# Tuning a minibinder against an IDEAL domain-containing protein

The target is an IDEAL domain-containing protein from Bacillales, possibly just one domain of it. Its binding site spans helices, short strands and loops, mixing hydrophobic side chains with acidic ones. The binder is an 84-residue minibinder that meets this site mainly through its second and third helices.

Target sequence: MFDSILKAAIALAIQEGLLVEEDGVLLSPTTINLVNEIEEMHRQHLIDMALANNDRELFMQLTN

Starting binder: MSEDEILDILRDHLREIVEEIKRRARSSSSLEDFSSFFRSKLEEFQDKVMELLSSSNIPSPSDQVRLLREANAMLVEELIKLLN

The two are predicted to dock like this:
Amino acid sequence: MFDSILKAAIALAIQEGLLVEEDGVLLSPTTINLVNEIEEMHRQHLIDMALANNDRELFMQLTN
Amino acid sequence: MSEDEILDILRDHLREIVEEIKRRARSSSSLEDFSSFFRSKLEEFQDKVMELLSSSNIPSPSDQVRLLREANAMLVEELIKLLN
Repeated sequence: MFDSILKAAIALAIQEGLLVEEDGVLLSPTTINLVNEIEEMHRQHLIDMALANNDRELFMQLTN
Repeated sequence: MSEDEILDILRDHLREIVEEIKRRARSSSSLEDFSSFFRSKLEEFQDKVMELLSSSNIPSPSDQVRLLREANAMLVEELIKLLN
């Protein structure tokens, strides 16, 4: 009974656009966008670290 | 379990996840390592949400959707803080 209620709730949430599947995980579109922004921020941080440490291998990995 | 108790558990779990994400961001020198860890922690949070809803005695799908919306709002708020 409770599993069927949760399945109905998930279906409604997807129908309403609250949740979207991203790599097997149900997340909101806003969350997906924030994840992308946070990952880009981390990439920029690693570039800064690579330059400060003269780490050419890391720098080349991060800059295609 | 009451709806307020569910939300309190989720709030505490989310705080722990955010601290783990911050620690990995400081220690990781690999974008792929950080991204994999970050995304796995988001999956961990969502799994906890589903676990608590599945074990709850909330009989209305629309009430469960409201709780999903509140859990999502918590997550969004914390992710916005990470950007600042």

All structures and outcomes here are computed, and none has been checked by experiment. Mutations are always in the binder, and each round is built on and compared with the current lead, initially the starting design.

## Round 1

What does S28T do in a binder loop?

Result: The variant ranks far worse. Binder S28 only grazes target H42 and L46, yet with threonine no reliable complex is predicted. Such light contacts do not explain the loss, though the loop may not accommodate a branched residue.

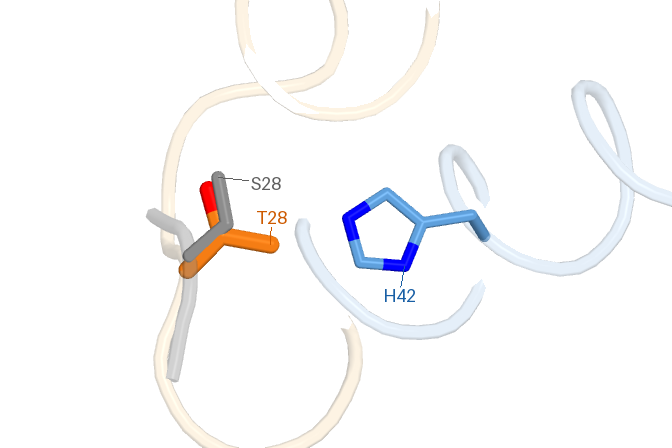
S28T overlaid on the earlier pose near target H42, with the old side chain gray, the new one orange and target residues blue. These views use one predicted model apiece and draw its polar contacts as dashes; only those that persist from model to model count as bonds in the text.

## Round 2

How does S29K fare in the same loop?

Result: Predicted affinity increases, and this becomes the current lead. Lysine, like serine, merely brushes target L46 and L58, so the benefit may be indirect. Elsewhere, binder S35 gains a hydrogen bond to target E39, while packing against target F2, T31 and L62 recedes.

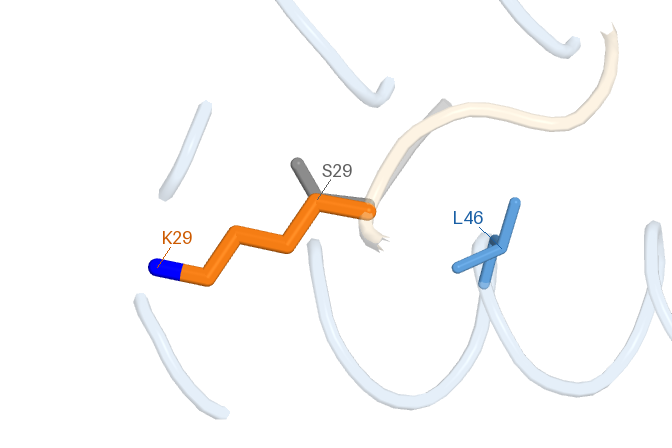
S29K beside target L46.

## Round 3

What follows from F34L and F38L in helix 2?

Result: The pair is strongly disfavored by the calculation. Binder F34 rests against target I38 and H42, and binder F38 against target V35, I38 and E39. With leucines, no dependable binding mode emerges, perhaps because they cover less of this surface than the rings do.

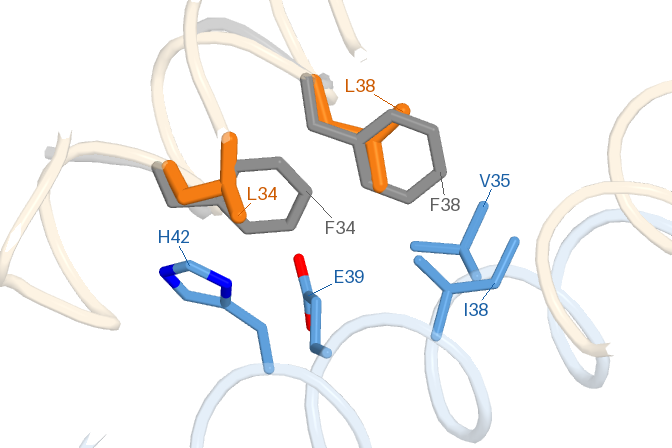
F34L and F38L overlaid on the earlier pose, with target V35, I38, E39 and H42.

## Round 4

What is the effect of F34H with M50Y?

Result: The variant ranks far worse. Histidine brings polarity to target I38, while tyrosine replaces a flexible methionine lying against target F2, L6 and I10. Either could suit these hydrophobic surfaces poorly, and the binder is no longer placed with confidence.

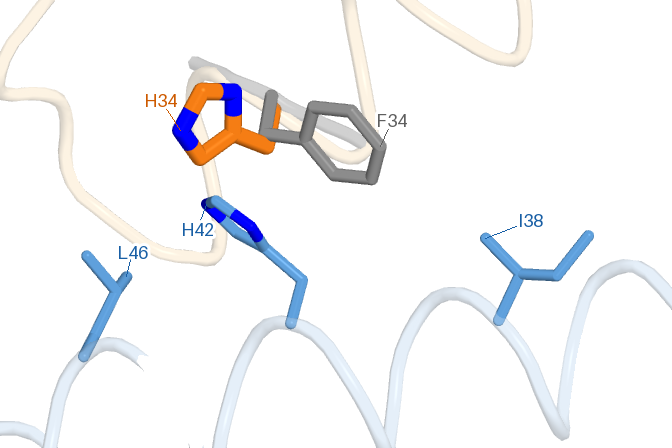
F34H overlaid on the earlier pose, with target I38, H42 and L46.

## Round 5

How do R39K in helix 2 and L75K in helix 3 perform?

Result: The modelled interface deteriorates sharply. Binder R39 forms salt bridges with target E22, D23 and E39 and a hydrogen bond to target N36, whereas binder L75 just skims target T31. The variant has no convincing placement. Lysine may not reproduce arginine's branching network, but the added charge at 75 could also be responsible.

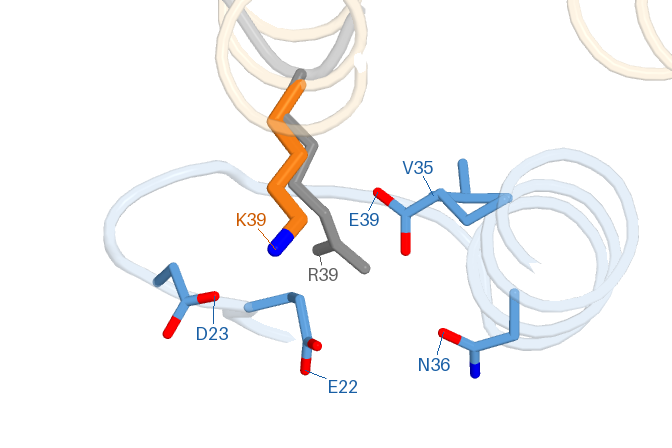
R39K overlaid on the earlier pose, with target E22, D23, N36 and E39.

## Round 6

What does E43A change in helix 2?

Result: Predicted affinity decreases. Alanine still meets target V25, as glutamate does, but binder N72 loses its hydrogen bond to target S28, and packing against target L6 and H42 slips. The longer side chain may help seat the helix.

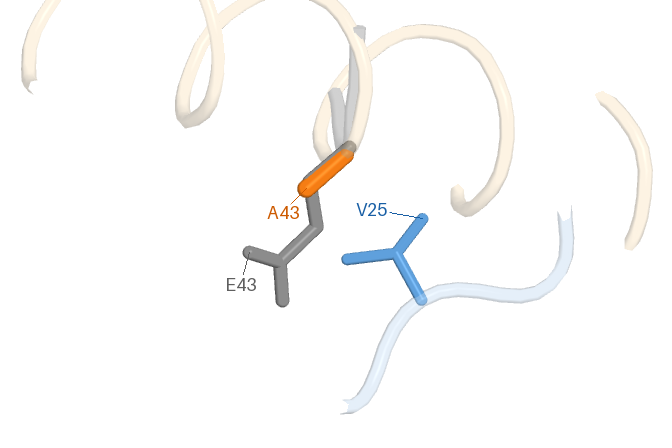
E43A beside target V25.

## Round 7

What happens with K29S in the loop and V65I in helix 3?

Result: The combination is computed to be highly unfavorable, and no credible complex forms. K29S simply restores the starting residue, which is compatible with a modelled interface, so suspicion falls on V65I. Valine nestles against target A9 and L12, where an extra carbon may not fit.

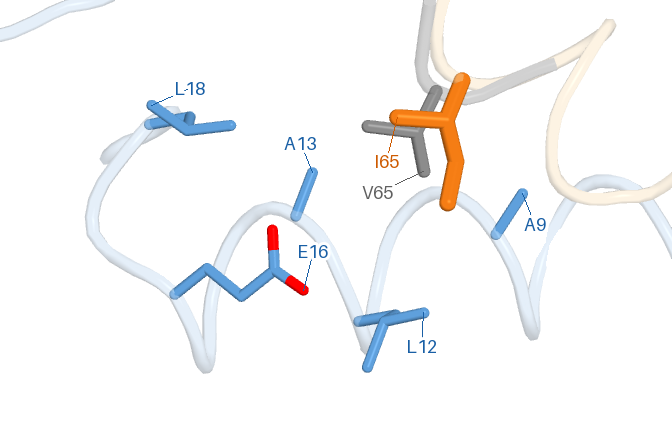
V65I with target A9, L12, A13, E16 and L18.

## Round 8

What comes of M50L in helix 2 and I80S in helix 3?

Result: The modelled interface improves greatly, and both mutations join the current lead. Binder L50 keeps methionine's contact with target I10 but not with F2 or L6, and S80 largely withdraws from target L34. Elsewhere, binder Q46, N72 and L75 settle against target L26, L18 and T31, respectively. Smaller side chains may let the helices sit better, though neither mutation can be credited alone.

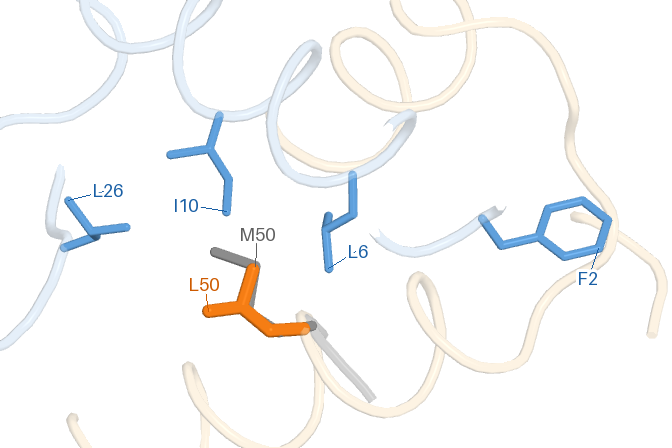
M50L with target F2, L6, I10 and L26.

## Round 9

How does F34L fare alongside V76A in helix 3?

Result: The variant ranks far worse and lacks a trustworthy bound structure. Both mutations remove hydrophobic bulk, from binder F34 against target I38 and H42 and from binder V76 against target T30 and L34. F34L also features in round 3, which casts suspicion on it without isolating it.

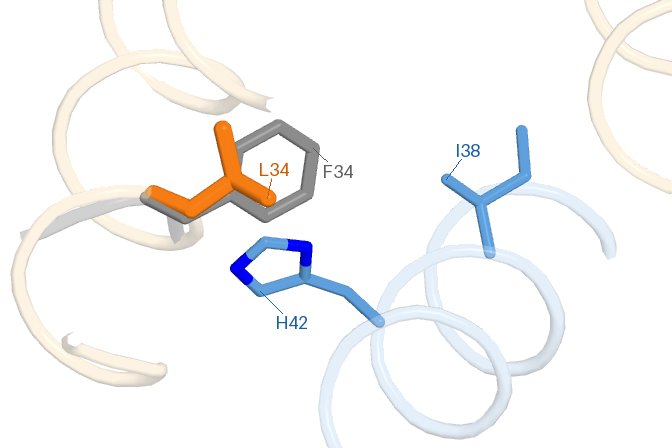
F34L overlaid on the earlier pose, with target I38 and H42.

## Round 10

What do F38Y in helix 2 and R69Y in helix 3 do?

Result: Predicted affinity decreases steeply. Binder Y38 retains phenylalanine's contacts and adds a hydrogen bond to the backbone of target V35. Binder Y69 still lies against target L18 but cannot make arginine's salt bridge with target E16. That loss, with looser packing by binder F34, S35 and R39, may outweigh the new bond.

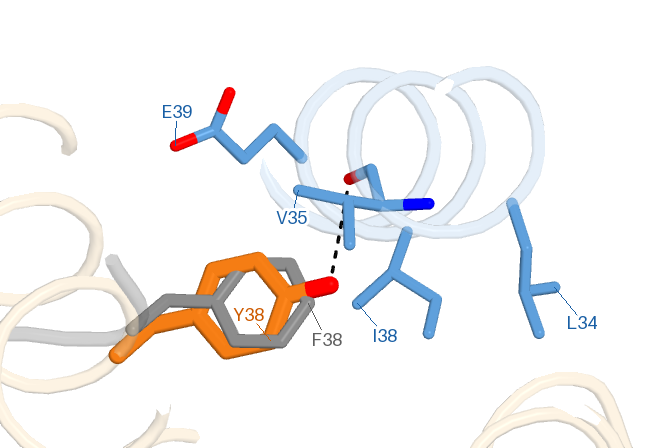
F38Y with target L34, V35, I38 and E39.

## Round 11

What is the outcome of S28P in the loop?

Result: Proline is strongly disfavored by the calculation, which yields no reliable complex. Serine's faint contacts with target H42 and L46 again explain little. Both threonine and proline restrict the backbone, suggesting that loop shape matters here.

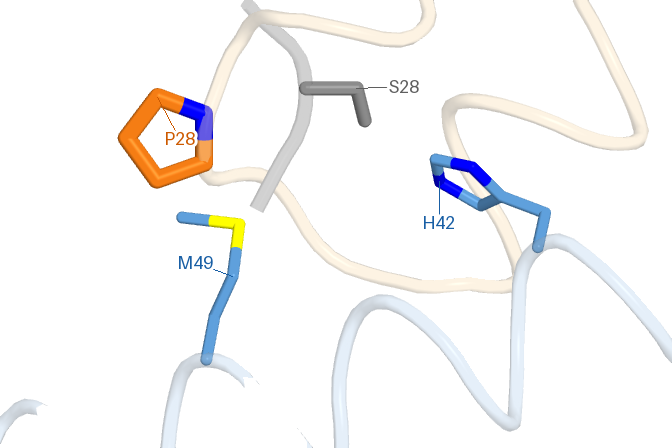
S28P overlaid on the earlier pose, with target H42 and M49.

## Round 12

How do V76H and L79F perform in helix 3?

Result: The modelled interface deteriorates markedly. Binder H76 keeps valine's contacts with target T30 and L34, but F79 holds only target I38, losing leucine's contact with target L34. Several helix 2 contacts also shift, so the rings may be too bulky for this patch.

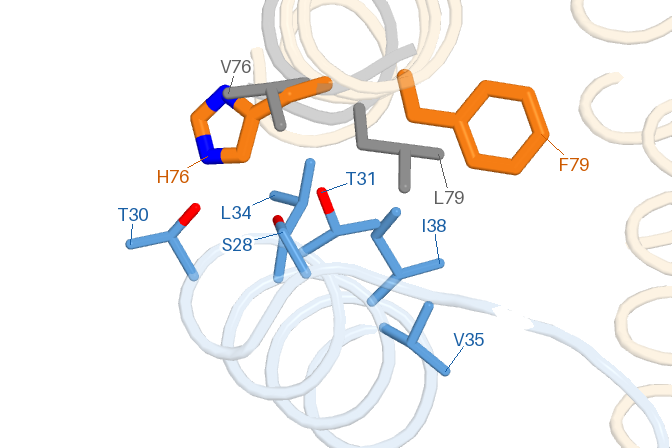
V76H and L79F with target T30, T31, L34 and I38.

## Round 13

What follows from Q64R and L68V in helix 3?

Result: The pair ranks far worse, with no dependable docking. Binder Q64 lightly contacts target I5, L6 and A9, and binder L68 skims target A9, A13, L18 and L19. These slight contacts leave the cause unclear, although a charge beside hydrophobic residues or valine's weaker helix preference could contribute.

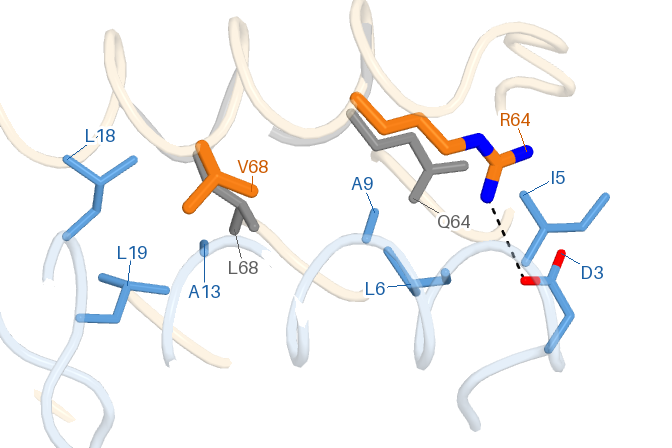
Q64R and L68V with target I5, L6, A9, A13, L18 and L19.

## Round 14

What is the effect of N72Q with L83R in helix 3?

Result: The pair is computed to be favorable and becomes the current lead. Binder Q72 keeps asparagine's hydrogen bonds to target S28 and T31, adds one to the backbone of target S28, and trades contact with target L18 for L19 and L27. Binder R83 gives up leucine's contact with target I38 but lies along target L34 and M41 and forms a salt bridge with target E37. Either longer side chain could account for the gain.

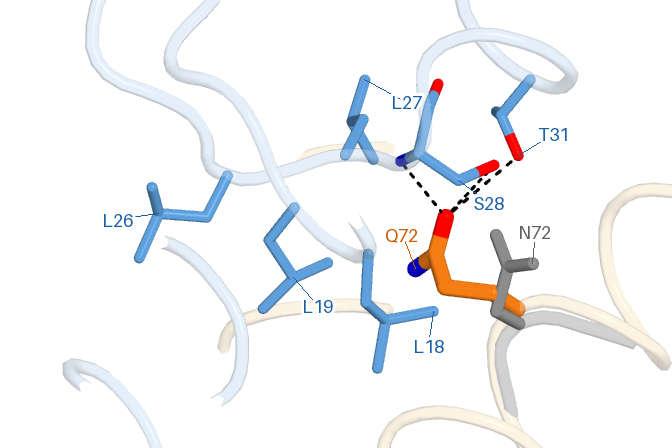
N72Q with target L18, L19, L27, S28 and T31.

## Round 15

What happens with F34M and Q72M?

Result: Predicted affinity decreases drastically, and the binder has no convincing placement. Methionine cannot reproduce binder Q72's hydrogen bonds to target S28 and T31, or binder F34's flat ring against target I38 and H42. Either loss may be responsible.

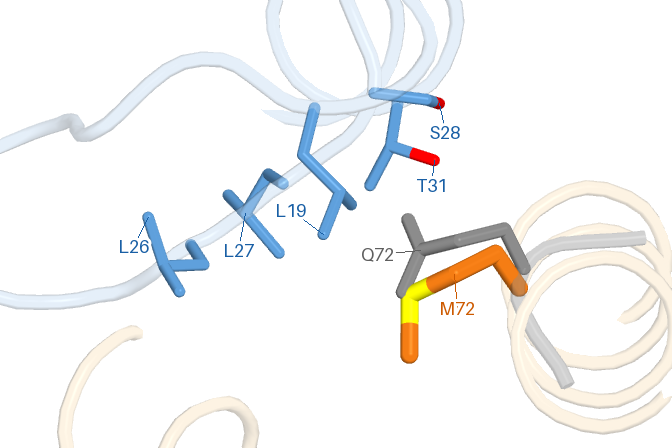
Q72M with target L19, L26, L27, S28 and T31.

## Round 16

How do R39M and L50F fare in helix 2?

Result: The variant ranks far worse, with no credible complex. Methionine removes the charge that pairs with target E22, D23 and E39, and phenylalanine adds bulk beside target L6. Round 5 also replaces this arginine and round 4 also puts a ring at 50, so both mutations are suspect.

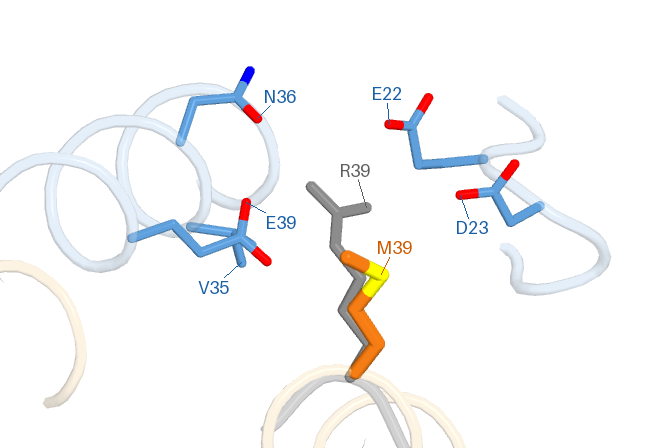
R39M overlaid on the earlier pose, with target E22, D23, N36 and E39.

## Round 17

What does S54H do in helix 2?

Result: Predicted affinity is essentially unchanged, and the current lead stays. Like serine, histidine only brushes target D3 and L6, now also reaching target M1, while binder L50 loses its packing against target L6. This position appears peripheral.

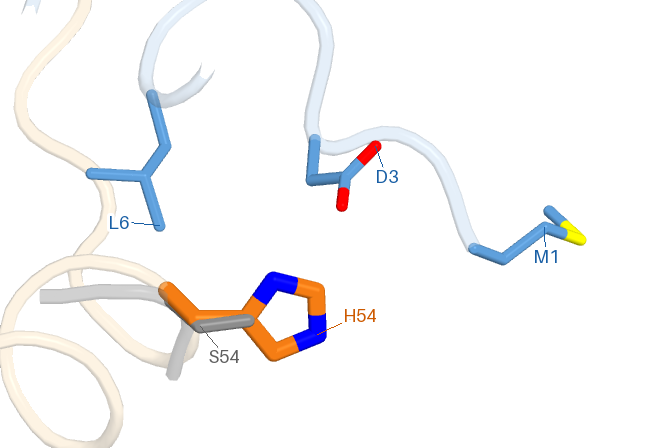
S54H with target M1, D3 and L6.

## What this target wants from a binder

The best design overall comes from round 14 and carries S29K, M50L, N72Q, I80S and L83R. It ranks far better than the start, and its interface is predicted with confidence.

Final binder: MSEDEILDILRDHLREIVEEIKRRARSSKSLEDFSSFFRSKLEEFQDKVLELLSSSNIPSPSDQVRLLREAQAMLVEELSKLRN

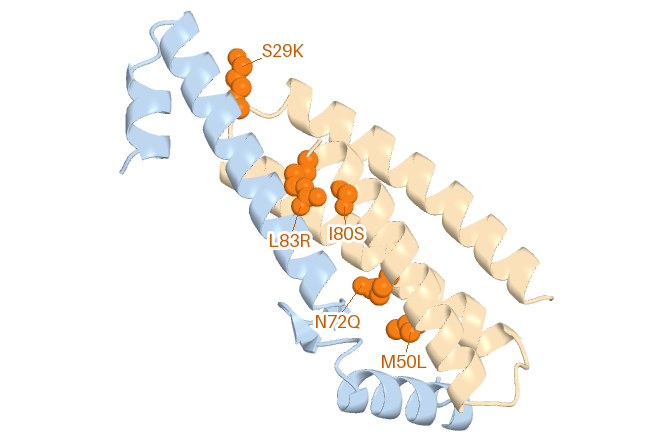
The final complex, with the target pale blue, the binder pale orange and side chains that differ from the start as orange spheres.

The predictions favor a hydrophobic center, with binder F34 and F38 over target V35, I38 and H42, and aliphatic V76 and L79 against target L34. Binder V65 and L50 supply modestly sized side chains for the target's first helix.

Around this center, they favor binder R39 facing target E22, D23 and E39, R69 facing target E16, and R83 facing target E37. An amide at binder position 72 provides hydrogen bonds to target S28 and T31. Binder S28, K29 and E43 are each preferred to the alternatives tried, and S80 is favored together with L50.

The calculations argue against threonine or proline at binder position 28, alanine at 43, isoleucine at 65, rings at 50, 76 or 79, and replacing F34, F38 or the arginines at 39 and 69. Most of these warnings come from paired mutations, so the blame on any one position remains an inference.